Nanobody mutants against an HTH lysR-type domain-containing protein, taken one at a time

The target is the HTH lysR-type domain-containing protein from Bacilli, possibly one domain of a longer chain.

Target sequence: MSLSKLEYFVSVAELSSFTQAAKRHYISQTAISQQIASLEKELSIKLFDRTVNPIKLTEAGAVFYKDVQAMLSQYQNAIKKRSISIKIKIAS

Starting nanobody, numbered straight along the chain: EVQLLESGGGLVQPGGSLRLSCAASGRGFSDYVMAWFRQAPGKERELVSEITRIGIAYYADSVKGRFTISRDNSKNTLYLQMNSLKPEDTAVYYCNAKLVTYGGNKDYWGQGTLVTVSS

Predicted complex (target, then binder):
């Protein structure tokens, strides 16, 4: 599982479109669809209901979306804070 | 649900700058993915920029490097800083709030604010 797959998942969920998410990430629609299918296989769950247009998150997909947003937020904070957090920890 | 009110539009010369604001009222501003869309006369509404709940920003290629989206969750306000404006940026700009849910995404729209870039 890679950060790229999680970012693709978030974009597909938010845009309700594999095509628009692919455009956002400068990859083909086929590539993003395969990356999402790979993620679903790794998790053994369906994240999207593809039987409707526009596509929708499944119930499990909506739960995972919230968890991924929290993970990505913590990852961003960790990258931003690594030098600052070290300085604050040393000063206390 | 949320109500959205845009402001900051106006007439500006090419190369100029404007800052759009979108004030949100109602609950749960921090739960929304926020965006700016625009619609020029005779054209379809297009996504200009989007900012996620956690502050990750995306831009249409036509505005990259010139426009900056930001949000202030403490003030329930979305912003768009528009620099180096061109005549092709002339459009009505709409604030959009999107709730990503199991049952499908719900979109809320403002009434729009007009931006005219003309010499």
């Amino acid at each position: 599982m890679s950060l790229s797959k999680l970012e693709y998942f978030v974009s597909v969920a938010e845009l309700s479109s594999f095509t628009q998410a692919a455009k956002r990430h400068y990859i083909s629609q086929t590539a993003i669809s395969q990356q999402i299918a790979s993620l679903e296989k790794e998790l053994s769950i369906k994240l999207f209901d593809r039987t409707v247009n526009p596509i929708k998150l499944t119930e499990a997909g909506a739960v995972f979306y919230k968890d991924v947003q929290a993970m990505l937020s913590q990852y961003q904070n960790a990258i931003k804070k690594r030098s600052i957090s070290i300085k604050i920890k040393i000063a206390s | 649900e949320v109500q959205l009110l845009e402001s900051g539009g106006g007439l500006v010369q090419p190369g100029g700058s404007l800052r759009l604001s979108c004030a949100a009222s109602g609950r749960g501003f921090s739960d929304y993915v926020m965006a700016w869309f625009r619609q020029a006369p005779g054209k379809e509404r297009e996504l200009v920029s989007e900012i996620t709940r956690i502050g990750i920003a995306y831009y249409a290629d036509s505005v990259k490097g010139r426009f900056t989206i930001s949000r202030d969750n403490s003030k329930n306000t979305l912003y768009l800083q528009m620099n180096s404006l061109k005549p092709e940026d002339t459009a009505v700009y709409y604030c959009n709030a999107k709730l990503v849910t199991y049952g499908g995404n719900k979109d809320y729209w403002g009434q729009g604010t007009l931006v005219t870039v003309s010499s």

Everything below, structures and effects alike, comes from computation; nobody has checked any of it at the bench.

The first mutant is Tyr102Leu, in CDR3 of the nanobody. It is predicted to bind much more weakly than the baseline, which here is the starting design. In the baseline, Tyr102 lies against the target's Thr58 and Glu59, at the loop where a helix begins. With leucine there, the model no longer settles on a pose that can be trusted, so no replacement contacts can be read. Leucine is greasy but has no aromatic ring, and the likely reason for the drop is that this spot needs the broad, flat face of one. The baseline stays as it was.

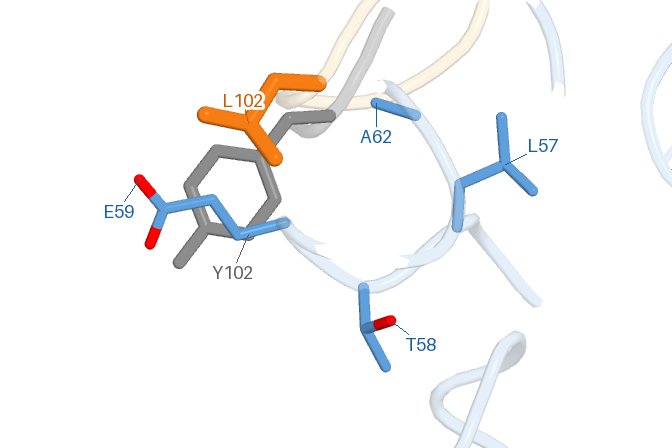
Tyr102Leu in close-up, with the old side chain gray, the new one orange and the target's Leu57, Thr58, Glu59 and Ala62 blue. The close-ups each come from a single predicted structure, whose polar contacts are dashed; the description keeps to bonds found in a majority of the models.

Next door in CDR3 comes Thr101Pro. Computed binding goes down sharply. Thr101 makes only light contact with Leu57 and Ala62 of the target, so there is little side-chain contact to lose. Yet the proline mutant has no reliable pose. Proline stiffens the backbone, and the probable trouble is that it disturbs the shape of the CDR3 loop, which holds several contact residues. The starting design remains the baseline.

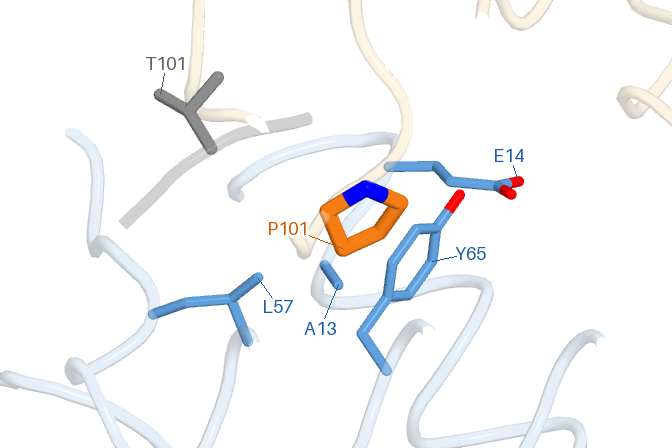
Thr101Pro, with the variant laid onto the earlier design's pose, near the target's Ala13, Glu14, Leu57 and Tyr65.

Asn105His changes a polar residue near the end of CDR3. This mutant is predicted to bind far worse. The asparagine side chain hydrogen-bonds to the backbone of the target's Ala13 and Glu14, and there is a further hydrogen bond to Ser16, so one small residue ties down the end of a helix and the loop after it. Histidine is also polar, but it is bulkier, and it may simply be too large for this place. The model gives no dependable pose for it, and the mutation is not kept.

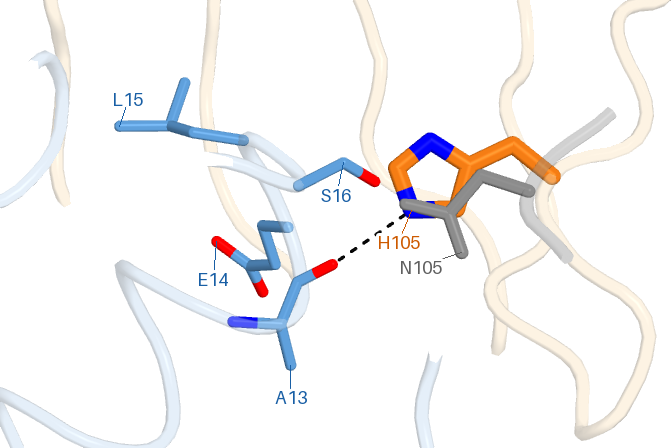
Asn105His in close-up, with the target's Ala13, Glu14, Leu15 and Ser16.

Position 101 is also tried as Thr101Ser. Predicted affinity is about level with the baseline. Serine keeps the hydroxyl and drops a methyl group, and it has the same glancing contact with the target's Leu57 and Ala62 that threonine has. Since neither side chain does much at the interface, the small loss of bulk probably matters little. With no gain to show, the mutation is not carried forward.

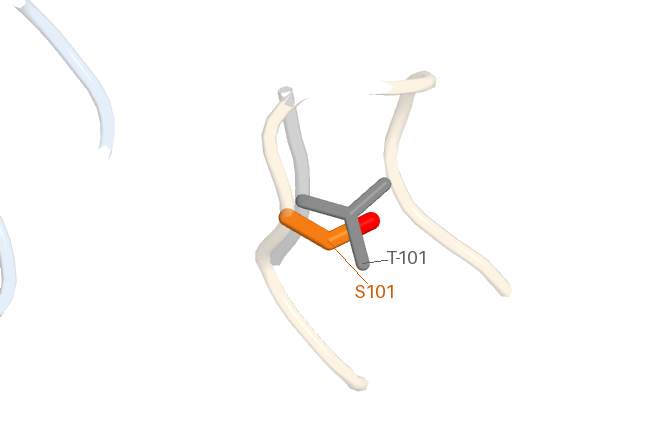
Thr101Ser in close-up, where no target residue is close enough to be drawn.

Glu50Tyr, in CDR2, swaps an acid for a large aromatic. The mutant is predicted to bind far more weakly. In the baseline, Glu50 forms a salt bridge with the target's Arg24, although it also sits near Glu14, which carries the same negative charge. Tyrosine has no charge to offer the arginine, and that loss is the likeliest cause. No confident placement comes out of the model, and the baseline is unchanged.

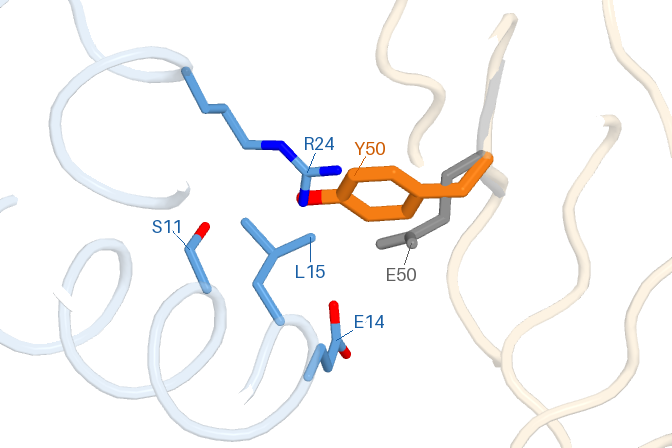
Glu50Tyr, with the variant laid onto the earlier design's pose, near the target's Ser11, Glu14, Leu15 and Arg24.

Asn105Ser tests a smaller polar side chain at the asparagine position. Computed binding falls steeply here too. Serine can hydrogen-bond, but it is shorter than asparagine and has fewer polar groups, so it probably cannot replace the links to the backbone of the target's Ala13 and Glu14 and to Ser16. Once more the modelled complex is too uncertain to list new contacts. Asparagine stays.

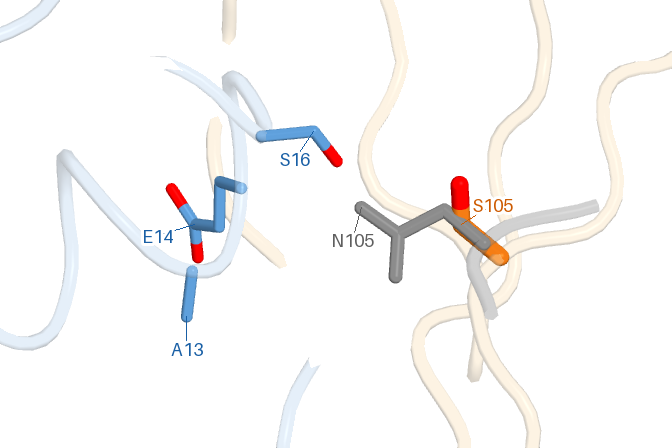
Asn105Ser in close-up, with the target's Ala13, Glu14 and Ser16.

Arg53Phe puts an aromatic ring in CDR2. This one is predicted to bind worse, a plain drop rather than a collapse. The contacts look richer, if anything: Arg53 only grazes the target's Tyr65 and Gln69, while Phe53 lies firmly against both, and the neighboring Ile54 now reaches Gln69 as well. The contacts therefore don't explain the result. Losing arginine's positive charge could play a part, but that is a guess. The baseline keeps its arginine.

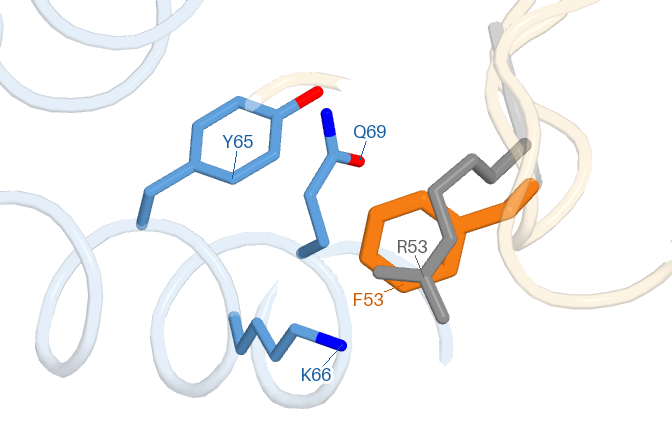
Arg53Phe in close-up, with the target's Tyr65, Lys66 and Gln69.

Ile56Phe is another CDR2 mutation to phenylalanine. Predicted affinity is much lower. Ile56 sits at the edge of the interface, with a slight contact to the target's Gln76. The phenylalanine mutant yields no pose worth trusting. The larger ring may be hard to accommodate beside a polar glutamine, though so light a starting contact gives thin evidence for any reason. Isoleucine stays for now.

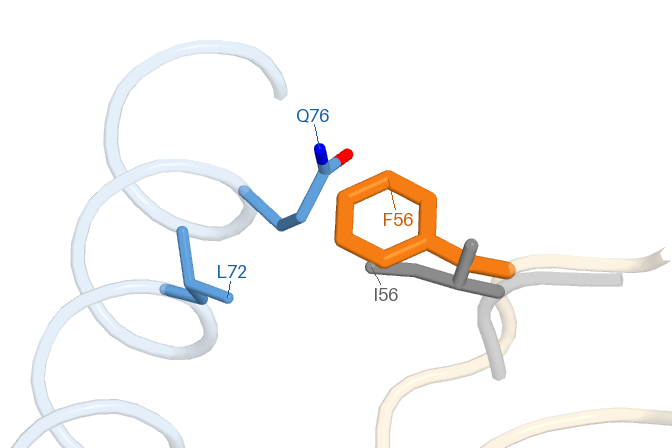
Ile56Phe in close-up, with the target's Leu72 and Gln76.

Glu50Asp keeps the acid and shortens it. It is predicted to bind about as well as the baseline. Asp50 holds the salt bridge with the target's Arg24 and is no longer listed close to the like-charged Glu14, but the nanobody's Lys98 loses its hydrogen bond to the backbone of Glu14. Those changes may roughly cancel. Beside the tyrosine mutant, this suggests that the negative charge matters more here than the exact length of the side chain. Glutamate remains in the baseline.

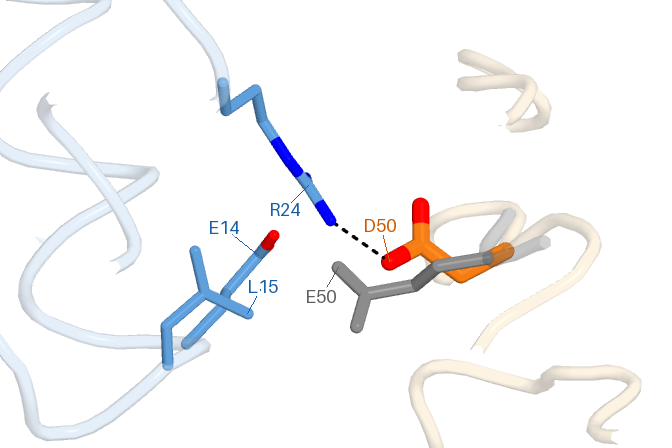
Glu50Asp in close-up, with the target's Glu14, Leu15 and Arg24.

Ile54Arg replaces a greasy CDR2 residue with a long, charged one. Computed binding goes up by a large margin, and this mutant becomes the new baseline. Ile54 rests on the target's Leu72 and Ser73. Arg54 still covers Leu72, now lies along Gln76 too, and hydrogen-bonds to both Gln69 and Gln76. Nearby, the nanobody's Arg53 settles against Gln69, and Glu50 is no longer flagged as crowding Glu14. Hydrogen bonds from Asp61 and Lys64 to the target's Tyr26 disappear, evidently at an affordable price. The likely advantage is that arginine can satisfy the polar glutamines on this helix while its long chain still covers the leucine.

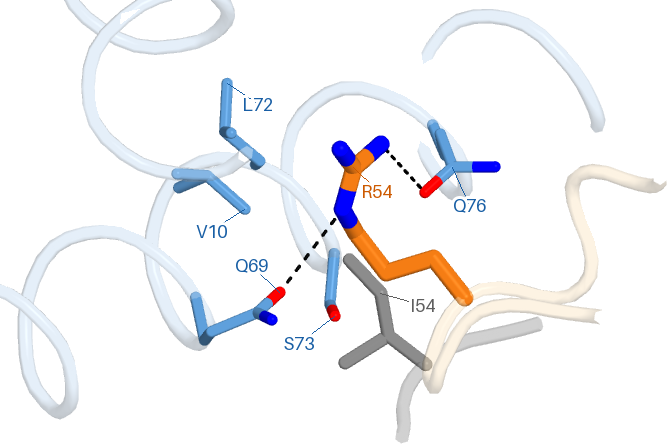
Ile54Arg in close-up, with the target's Val10, Gln69, Leu72, Ser73 and Gln76.

Gly104Ser adds a small polar side chain in CDR3, on the baseline that now carries Arg54. Predicted binding hardly moves. Both residues touch the target's Lys56 only lightly. The backbone of the neighboring Gly103 loses a hydrogen bond to that same lysine, yet the prediction does not suffer, so this single bond is probably not decisive. The mutation is left out.

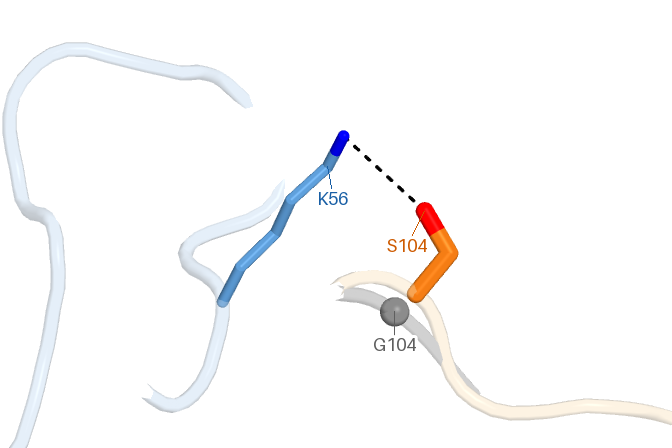
Gly104Ser in close-up, with the target's Lys56.

Val100Tyr enlarges a residue in the middle of CDR3. The mutant is predicted to bind far worse. Val100 nestles against Ala13, Glu14 and Tyr65 of the target, a compact hydrophobic contact. Tyrosine is much bigger and brings a hydroxyl, and the modelled pose is no longer reliable. The extra size is the likeliest problem, although the hydroxyl could contribute. Valine stays in the baseline.

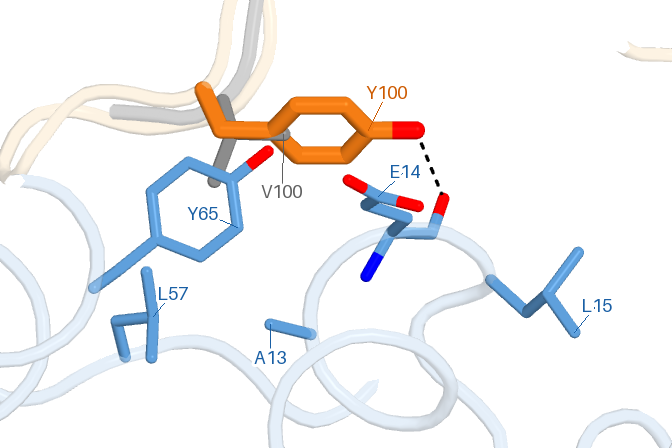
Val100Tyr in close-up, with the target's Ala13, Glu14, Leu15, Leu57 and Tyr65.

Ile56Lys returns to the outer part of CDR2, with a charged residue this time. It is predicted to improve binding, clearly though not dramatically, and it joins Arg54 in the baseline. Neither Ile56 nor Lys56 of the nanobody has a steady contact with the target in these models, and Arg54 even loses its hydrogen bond to Gln76. The contacts, then, don't account for the gain. At most, a charged side chain may be more at ease than a greasy one at a position with so little to cover.

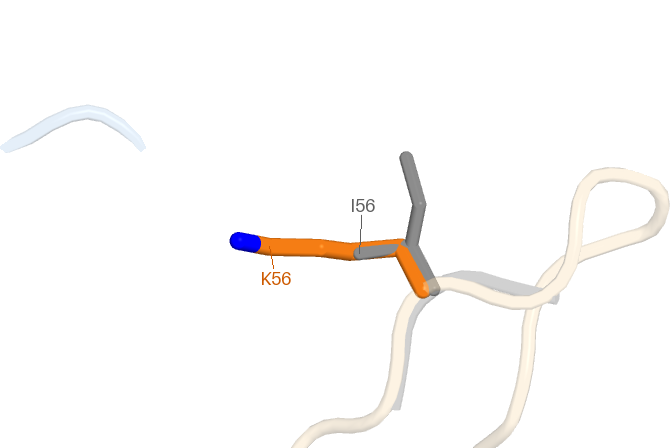
Ile56Lys in close-up, where no target residue is close enough to be drawn.

Val33Lys brings a positive charge into CDR1, facing the target's Glu14. Predicted affinity is far lower, even though the contacts look respectable. Val33 lies against Glu14; Lys33 does the same and adds a hydrogen bond to that residue's backbone. In exchange, Lys98 of the nanobody loses its own hydrogen bond to the Glu14 backbone. The new lysine may be competing with the old one, two like charges at one site, but that trade alone hardly explains so large a drop. Valine remains.

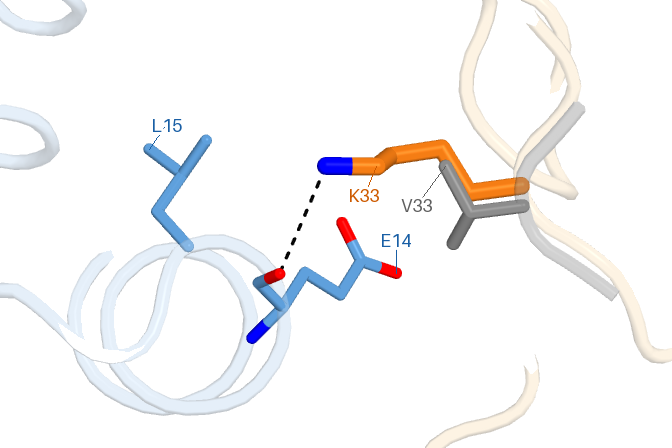
Val33Lys in close-up, with the target's Glu14 and Leu15.

Gly103Phe puts a bulky ring where CDR3 has no side chain at all. Computed binding drops heavily. In the baseline, the backbone of Gly103 hydrogen-bonds to the target's Lys56. The phenylalanine mutant has no pose firm enough to interpret. A large side chain probably has no room at this point of the loop, and losing the one hydrogen bond seems too small a change to be the whole story. The glycine is kept.

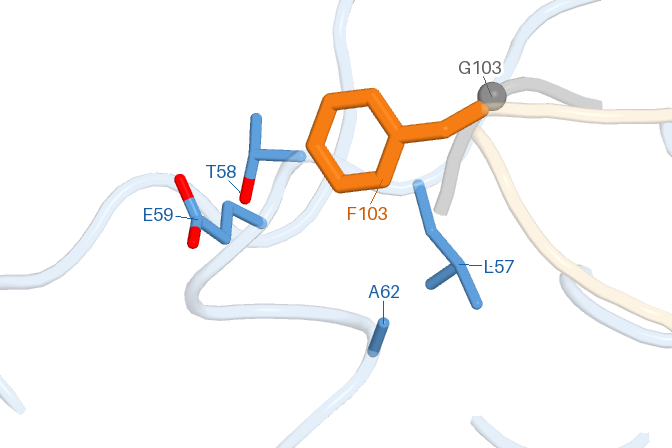
Gly103Phe, with the variant laid onto the earlier design's pose, near the target's Leu57, Thr58, Glu59 and Ala62.

Thr101Gln lengthens the side chain at position 101 and keeps it polar. The mutant is predicted to bind more tightly, by a plain margin, and it becomes the baseline alongside Arg54 and Lys56. The visible change is small: Thr101 brushes the target's Leu57, while Gln101 brushes Leu57 and Ala62. Its longer reach may help a little, but contacts this light don't really explain the improvement.

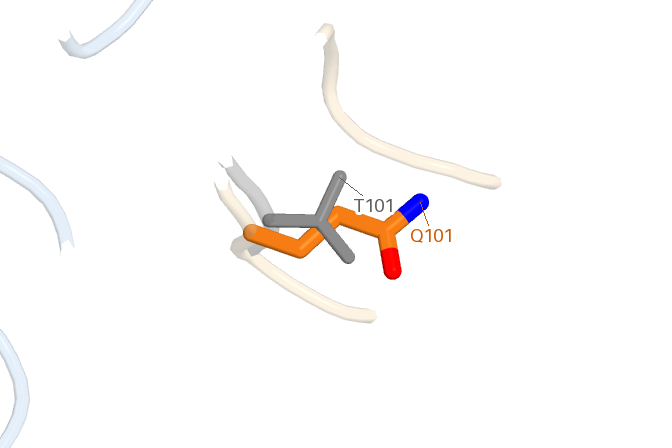
Thr101Gln in close-up, where no target residue is close enough to be drawn.

Tyr102Phe removes only the hydroxyl from the CDR3 tyrosine. The prediction is essentially a tie with the baseline. Phe102 rests on the target's Thr58 and Glu59 just as Tyr102 does. Set beside the leucine mutant, this points to the aromatic ring as the part that matters, with the hydroxyl adding little. Tyrosine stays, as there is no gain.

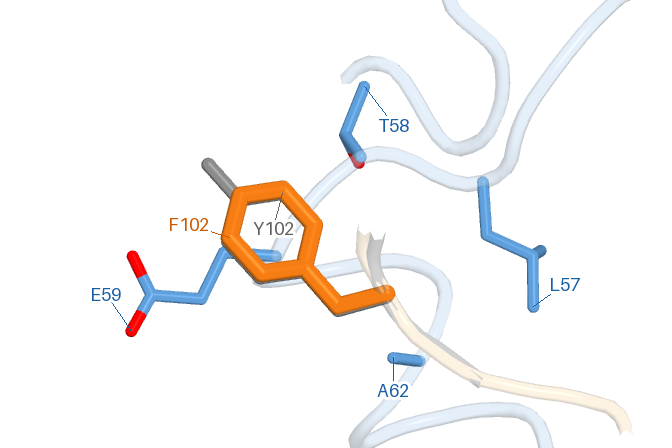
Tyr102Phe in close-up, with the target's Leu57, Thr58, Glu59 and Ala62.

Val100Phe tests a large ring without a hydroxyl at the valine position. It is predicted to impair binding severely. The baseline valine fits against the target's Ala13, Glu14 and Tyr65, and phenylalanine leaves the model without a credible pose. Because tyrosine fares just as badly, size looks like the common fault, not polarity. The baseline does not change.

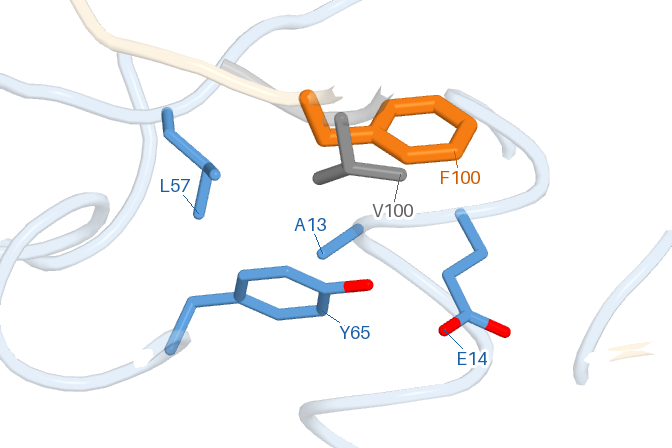
Val100Phe in close-up, with the target's Ala13, Glu14, Leu57 and Tyr65.

The best design overall is therefore the starting nanobody with Ile54Arg, Ile56Lys and Thr101Gln, and it is predicted to bind far better than the start.

Final nanobody: EVQLLESGGGLVQPGGSLRLSCAASGRGFSDYVMAWFRQAPGKERELVSEITRRGKAYYADSVKGRFTISRDNSKNTLYLQMNSLKPEDTAVYYCNAKLVQYGGNKDYWGQGTLVTVSS

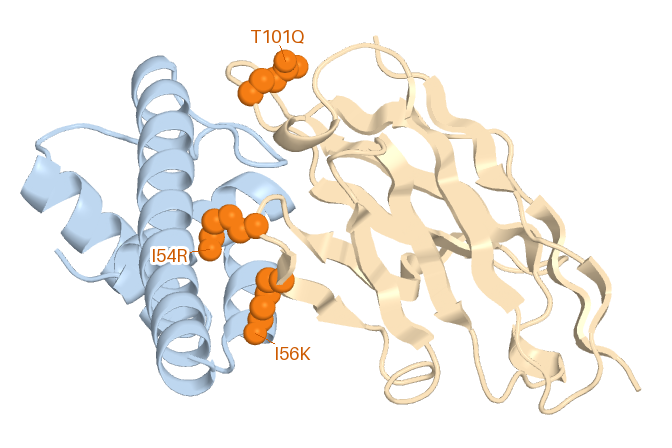
The whole final complex, with the target pale blue, the nanobody pale orange and the side chains that differ from the start shown as orange spheres.

What does this target want from a binder? The predictions favor a CDR3 that fits closely and is left mostly alone. Position 105 wants asparagine, whose side chain holds the backbone at Ala13 and Glu14; histidine and serine both fail there in the models. Position 102 wants an aromatic ring against Thr58 and Glu59, with or without the hydroxyl. Position 100 wants a compact greasy residue such as valine, and large rings are best avoided. Position 103 is best left as glycine rather than given a bulky ring, while 104 tolerates serine. At 101, glutamine is favored, serine is neutral and proline is to be avoided.

In CDR2, position 50 calls for an acid to pair with Arg24, and either glutamate or aspartate serves. Position 54 gives the largest predicted gain, with an arginine that reaches the glutamines and still covers Leu72. Position 53 does better with arginine than with phenylalanine, and 56 favors lysine over isoleucine, with phenylalanine worst, though the contacts explain neither preference well. In CDR1, valine at 33 is favored over lysine. Tyr58, against Arg24, and Lys98, bonded to the backbone of Glu14, also belong to the final interface, but neither is mutated here, so their importance remains an assumption.

The broader lesson is that more contact does not guarantee a better prediction: Arg53Phe and Val33Lys both add contacts and are still predicted to bind worse.